# Fitting a helical minibinder to a Natrinema twin-arginine signal domain protein

The site on this twin-arginine translocation signal domain-containing protein from Natrinema posed a problem of mixed chemistry. Nonpolar side chains lay among serines, threonines and charged residues, spread over a sheet, a loop and an N-terminal helix. A binder had to cover the oily patches while compensating polar groups for the water it displaced.

Target sequence: MDRRGFLTTIGCSSVLGFSGCSMSGKNKQVKTTHRHIKSSSVWNGISSDVSQTIFVPDVVLKNSHANIHTTIDISGPENMDLKPKKTTVMLIIDNIVDRWNREWDGSNQQSGTLAAELDGGGTVSIVSQTTFASGGSVDTTRYEELTPSSG

Starting 92-residue minibinder: SEEKEEIIKLFEALEDLILALTKKEKSGEEIDPDEIVSIGEEIESEHPLPPKYEEVFEEIVEKMVEVLKKFGDIDDVKLLGQFYVNKLEEAL

A model of the two together, with the target as the first chain:
């Protein structure tokens, strides 16, 4: 067994809690340039009531070049004084191929664009880490399938 | 289980690798690609890994070297390490 396939398999197969959703790949082939596969989060030193969501509102994919628009949302319970400090977002295919970061200014969303070369499309990982003034952090990974436009 | 115990060993080695990189960064020392390799070798000597996970650890170090050469920023290297730590944590 290929050891490198082990890490890839962990990313895909270790999250089987969505039995019907993960096998709805037929519907995910409905002529889109990108499709959400799954997301997961890890909380370090901060309440799991804090929510980080990675949105991918748009992907421009042509000639094996992808521009992936990303938006990061941070929310939490109304009575929790969330003070996000910095968000770093990275795009991983085999390795980190691009990243951006933003320091928070009181908004609840930050946006940026990630670029990559993708021969024939494929599955990518979009990873966002937000650190908070409290010293805690939340790491979220979104797995996205990119489908080339035959254009 | 024995497989989970082996995954825990890789997880701990990666955590210590990230910690070692963080300590060097905070001390003001420059970390070039050769230093990442040297730290990785030190971590391996302190964290005996089964052969299959030893090769995985070494591959991750190679990817960290590539990231540093490409972006010139140790923060990206540490984030890559944390990504693998998080993946291993999900497997446990």
């Amino acid at each position: 067994m290929d050891r490198r396939g082990f890490l890839t398999t962990i990313g895909c197969s270790s999250v089987l809690g969505f039995s019907g959703c993960s096998m709805s790949g037929k519907n995910k082939q409905v002529k889109t340039t990108h499709r959400h596969i799954k997301s997961s989060s890890v909380w370090n030193g901060i309440s799991s009531d804090v929510s980080q969501t990675i949105f991918v509102p748009d992907v421009v994919l042509k000639n094996s070049h992808a521009n992936i628009h990303t938006t990061i949302d941070i929310s939490g319970p109304e009575n929790m004084d969330l003070k996000p400090k910095k968000t770093t977002v990275m795009l991983i295919i085999d390795n980190i191929v691009d990243r951006w970061n933003r320091e928070w200014d009181g908004s609840n969303q930050q946006s940026g664009t990630l670029a990559a070369e993708l021969d024939g499309g494929g599955t990518v990982s979009i990873v966002s880490q937000t650190t908070f003034a409290s010293g805690g952090s939340v790491d979220t990974t979104r797995y996205e399938e990119l489908t080339p436009s035959s254009g | 289980s024995e497989e989970k115990e082996e995954i825990i060993k890789l997880f701990e080695a990666l955590e210590d690798l990230i910690l070692a990189l963080t300590k060097k960064e905070k001390s003001g020392e420059e970390i070039d690609p050769d230093e990442i390799v040297s730290i990785g070798e030190e971590i391996e000597s302190e964290h005996p890994l089964p052969p299959k996970y030893e090769e995985v650890f070494e591959e991750i170090v190679e990817k960290m070297v590539e990231v540093l050469k490409k972006f010139g920023d140790i923060d990206d290297v540490k984030l890559l390490g944390q990504f693998y730590v998080n993946k291993l944590e999900e497997a446990l």

All structures and effects on binding described here were computed, and none has been checked by experiment. Each variant was compared with the parent sequence, meaning the best design up to that point. Mutations always refer to the binder, whose helices 3 and 4 initially faced the target.

## The target loop and neighboring strands

The helix 4 mutation L80→M scored below the parent sequence. Leucine had rested against target I96, and methionine kept that contact while also reaching N95. The extra reach brought no benefit, perhaps because a flexible chain fitted less snugly than a branched one.

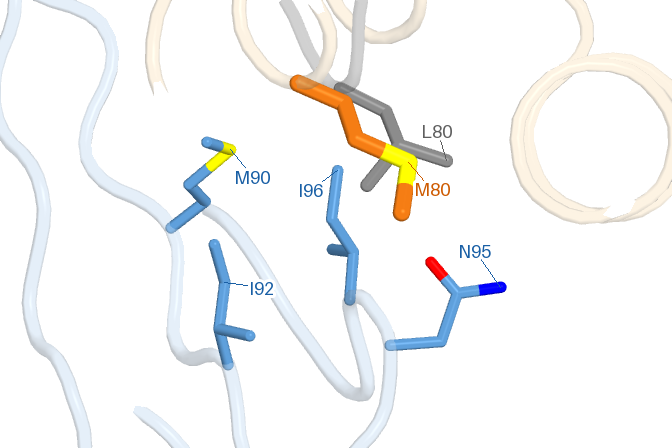
L80→M beside target N95 and I96, with the old side chain in gray, the new one in orange and target residues in blue. Only one of the repeated predictions is pictured each time, with dashes for its possible hydrogen bonds; the text counts only contacts that most of the models share.

K63→L, in helix 3, scored far below the parent. Lysine had formed a salt bridge with target D94 and hydrogen bonds to the D94 backbone and to N95. Leucine merely lay against N95, and the binder shifted, suggesting that those polar bonds had helped to position it.

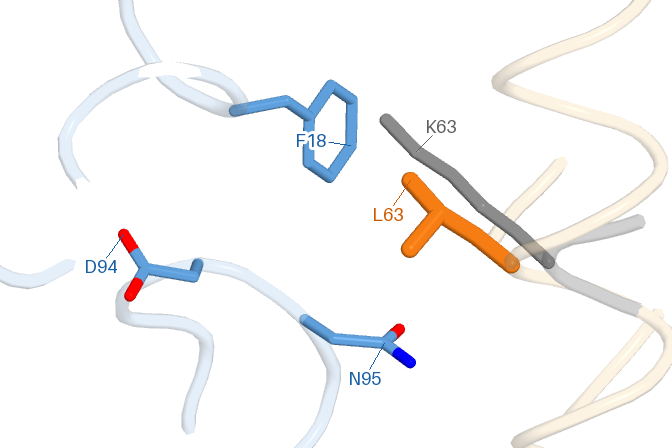
K63→L with target F18, D94 and N95.

Lengthening a helix 4 amide through N86→Q gave a score below the parent's. Glutamine preserved the contact with target V42 and added a hydrogen bond to S40, so the contacts alone did not explain the decline.

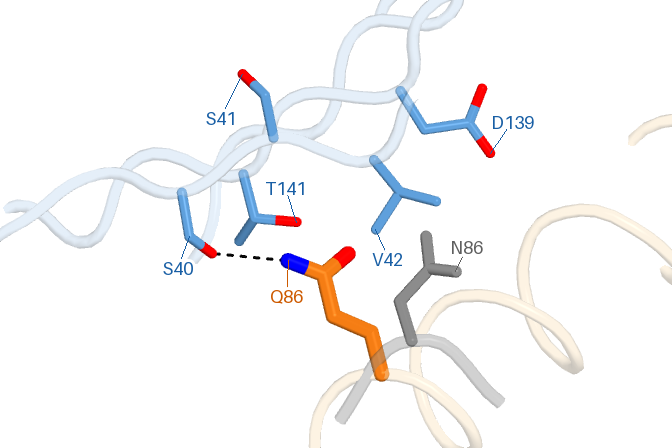
N86→Q near target S40, V42 and D139.

## The sheet face and its surroundings

F83→V scored about level with the parent, which was retained. The phenylalanine in helix 4 had covered target I92, S125, V127 and T141. Valine kept only V127 and met F18 in a shifted pose, where binder V56 reached target L16 and binder Y84 reached L16 and F18. These new nonpolar contacts may have offset the loss of the ring.

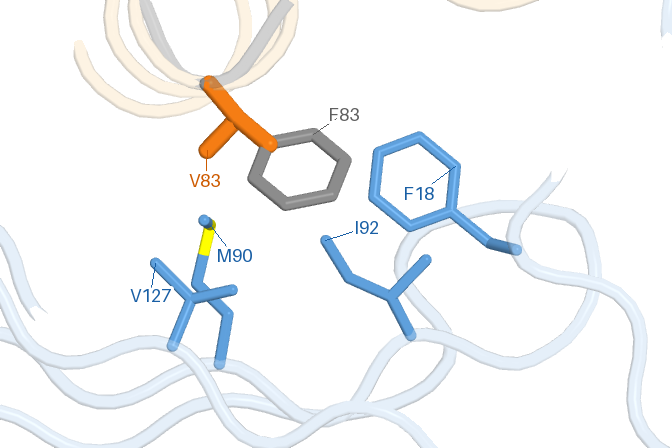
F83→V with target F18, I92 and V127, the old binder superposed on the new pose.

Together, F83→M and E90→W scored far below the parent. No reliable complex was predicted. The pair removed both the ring on the sheet and the hydrogen bond from binder E90 to target S40, and their effects could not be separated.

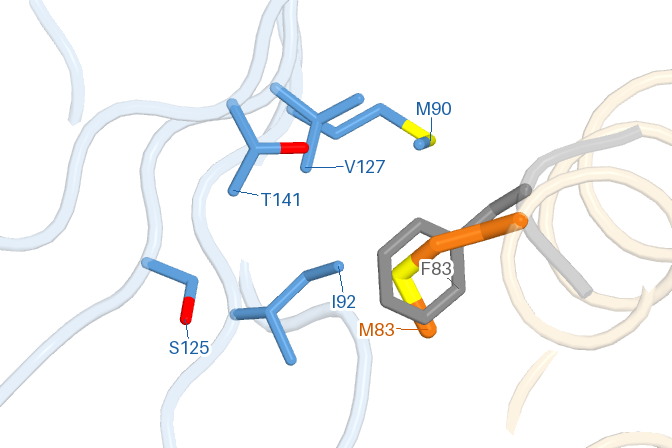
F83→M among target M90, I92, S125, V127 and T141.

With K70→V in helix 3, the score fell far below the parent's. Lysine had donated a hydrogen bond to the backbone of target V97, whereas valine, short and without a side-chain donor, made no lasting contact. That backbone bond was probably an important anchor.

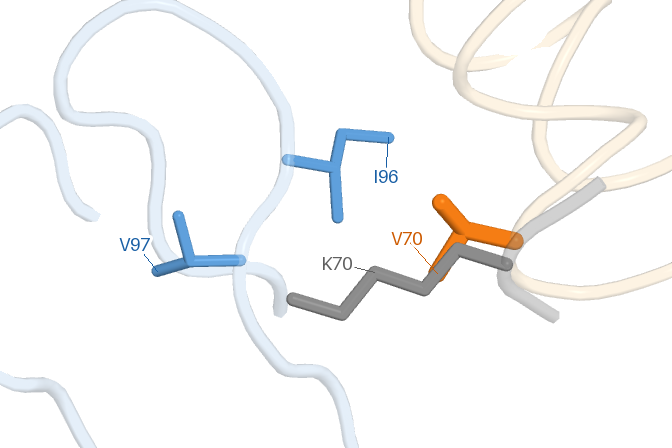
K70→V beside target I96 and V97.

Pairing L80→M with L88→G produced a variant that scored far below the parent. The model could not place it with confidence. Binder L88 had only grazed target I10, but the drop exceeded that for L80→M alone, possibly because glycine destabilized helix 4.

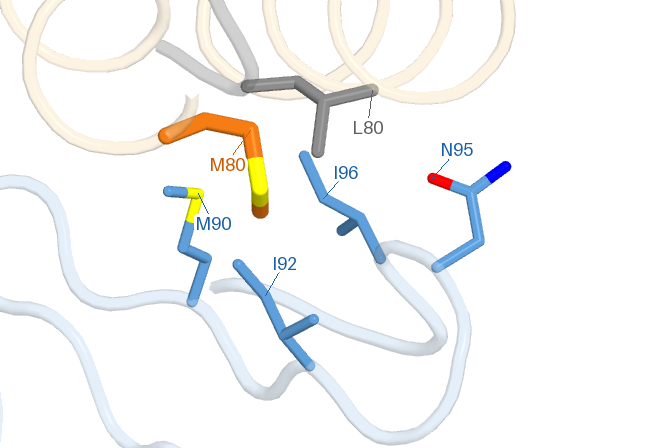
L80→M near target N95 and I96, the variant superposed on the earlier pose.

Y53→L in helix 3, combined with D73→E in the following loop, scored below the parent. Neither residue at 53 engaged the target steadily, and both acids at 73 only brushed target R99. The binder adopted a different pose, for reasons these contacts did not reveal.

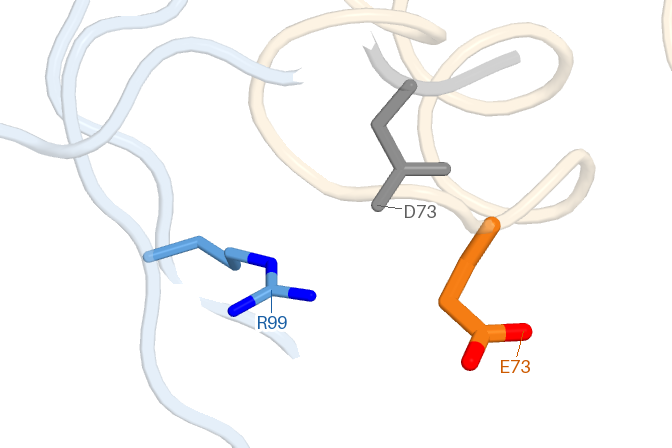
D73→E near target R99, the old binder superposed on the new pose.

The double mutation F83→K and K87→E scored far below the parent. In a shifted pose, lysine 83 still touched target I92 and V127 but lost S125 and T141. Glutamate 87 hydrogen-bonded to target Y143, which the original lysine had scarcely reached. Placing a charge on nonpolar sheet residues may have cost more than this bond returned.

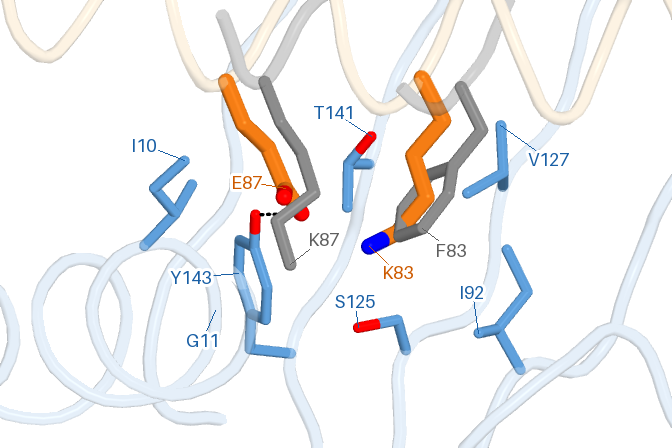
F83→K and K87→E with target I92, V127 and Y143.

## Along binder helices 3 and 4

K52→R preserved a positive charge in helix 3 and scored far below the parent. Neither side chain held a steady target contact. The binder nevertheless moved, bringing its V37, E44 and F57 against target L7, R3 and F6, respectively. The cause was unclear, but touching the target's N-terminal helix was evidently not sufficient for a good score.

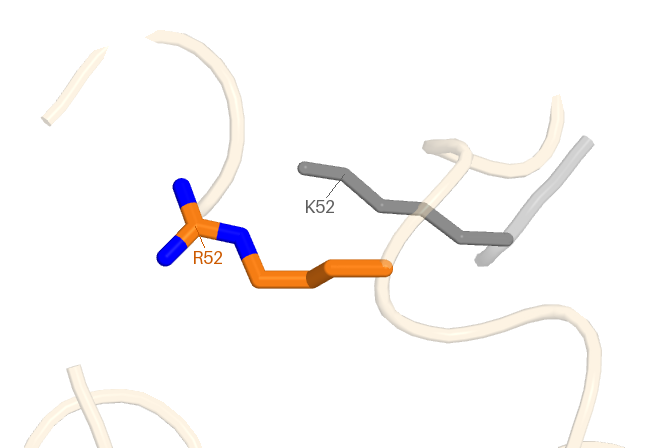
K52→R, the old binder superposed on the new pose, with no target residue near enough to draw.

A variant carrying E66→Q and Q82→Y also scored far below the parent. Its placement was uncertain. Binder E66 had hydrogen-bonded to target N95, while Q82 had lain at the edge of D139. Either neutralizing the acceptor or adding a bulky ring could have been responsible.

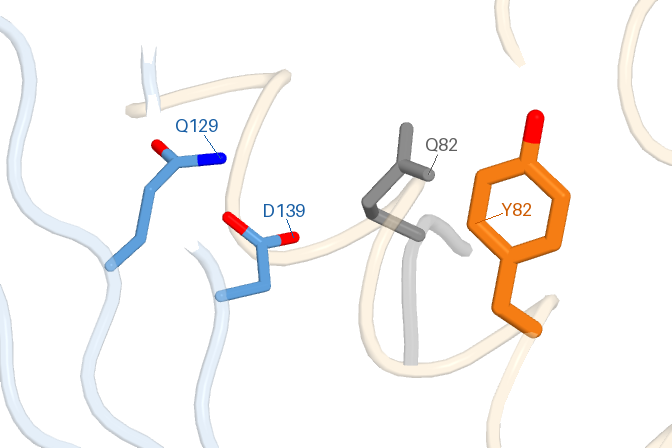
Q82→Y near target Q129 and D139, the variant superposed on the earlier pose.

F83→D on its own scored far below the parent. No dependable pose emerged. Since the similarly small valine had been tolerated, the likely problem was a carboxylate, which is costly to strip of water, facing target I92 and V127.

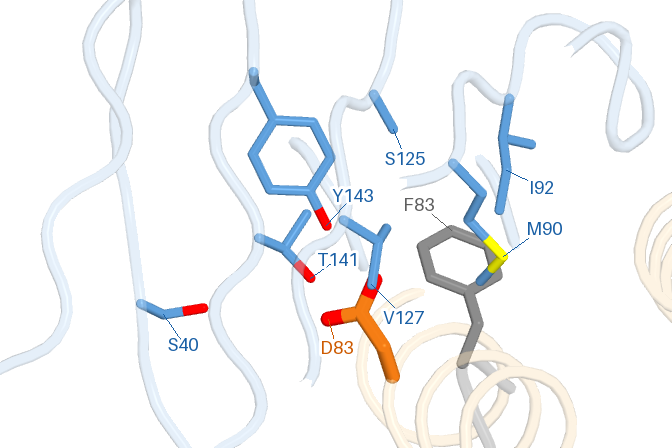
F83→D with target I92, S125 and V127, the variant superposed on the earlier pose.

Changing K87→F and E90→S together put the score far below the parent's. The complex was again poorly defined. Binder K87 had only skimmed target L7, G11 and Y143, and serine was probably too short to reproduce the bond from E90 to target S40. Neither mutation was tested alone.

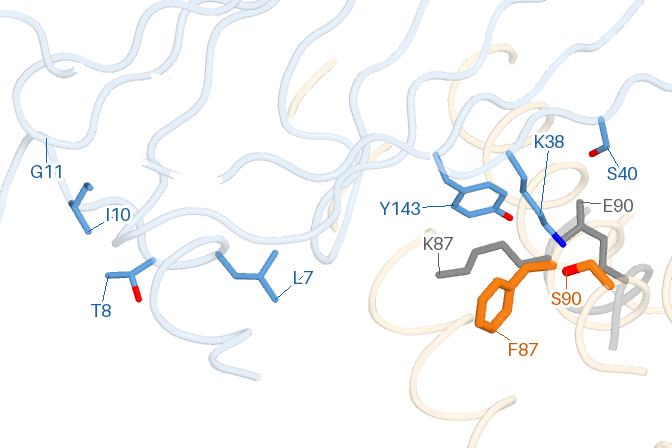
K87→F and E90→S near target L7, G11, S40 and Y143.

The combination of I7→V in helix 1 and V67→W in helix 3 scored far below the parent. It yielded no convincing binding arrangement. Binder I7 had made no stable target contact, whereas V67 had sat against target I96. Tryptophan may have crowded the loop, although an effect of I7→V on the fold could not be excluded.

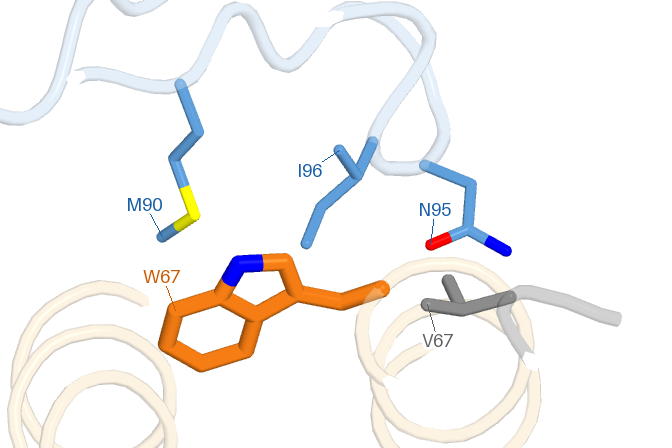
V67→W beside target M90, N95 and I96, the variant superposed on the earlier pose.

## Polar groups on the sheet and around the loop

K52→E with F83→Y scored above the parent, and this variant became the new parent sequence. Tyrosine kept the ring against target I92, S125 and V127, lost T141 and added a hydrogen bond to S125. Glutamate 52, unlike the lysine, packed against target L7, as did binder Y53, while binder A91 met target F6. A hydroxyl suited a nonpolar patch bordered by serine, but the gain could not be assigned to either mutation alone.

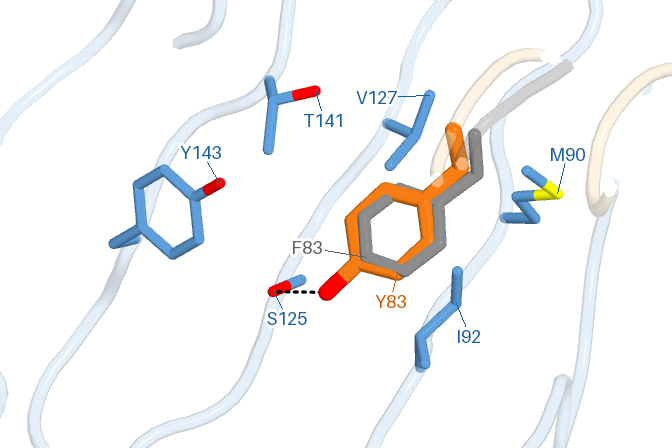
F83→Y among target I92, S125, V127 and T141.

On this background, K63→H scored below the parent. Lysine now bonded to the backbone of target G11 as well as to D94. Histidine lost both partners and kept only N95, although binder F71 gained contact with target D98. As with leucine, the result suggested a need for lysine's reach and dependable positive charge.

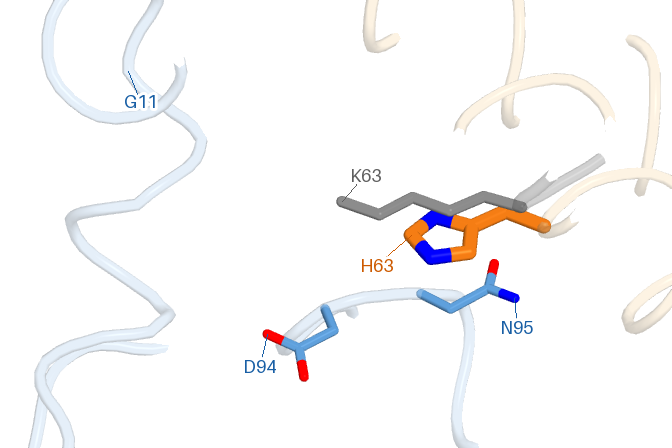
K63→H with target G11, D94 and N95.

D76→L, in helix 4, scored above the parent and was carried forward. Leucine gave up the salt bridge to target R99 but still packed against it, and binder F71 gained contact with target D98. Exposed salt bridges often contribute little, and leucine may have better suited the aliphatic stem of the arginine or stabilized the helix.

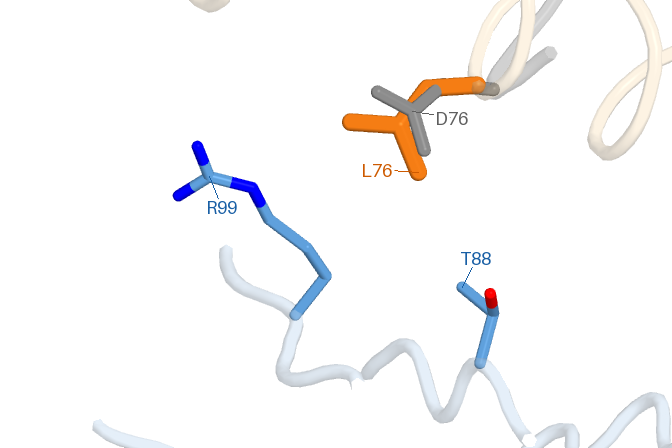
D76→L beside target T88 and R99.

## The assembled interface

The best design carried K52→E, D76→L and F83→Y. It scored far above the starting design, with a confidently predicted interface.

Final sequence: SEEKEEIIKLFEALEDLILALTKKEKSGEEIDPDEIVSIGEEIESEHPLPPEYEEVFEEIVEKMVEVLKKFGDIDLVKLLGQYYVNKLEEAL

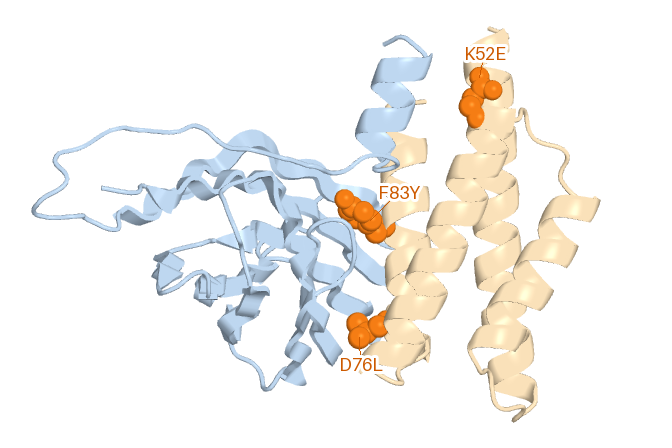
The final complex, with the target in pale blue, the binder in pale orange and side chains differing from the start as orange spheres.

At the target loop, the predictions favored long, positively charged donors: binder K63 for D94 and the G11 backbone, and binder K70 for the V97 backbone. Binder E66 bonded to target N95, while V67, F71 and L80 enclosed target I96. Against target R99, leucine was preferred to aspartate at position 76.

On the sheet, the favored design placed Y83 over target I92 and V127, with a hydrogen bond to S125. Binder L79 covered target M90, and the polar N86 and E90 bonded to target D139 and S40, respectively. The target's N-terminal helix met binder E52 and Y53 at R3 and L7, and nonpolar residues including L88 and A91 at F6.

The predictions argued against shorter, less charged residues at 63 and 70, a charge at 83, and the longer side chains tried at 80 and 86. Less certainly, because the evidence came from paired mutations, they also disfavored a bulky ring at 67, glycine at 88 and the loss of glutamate at 90.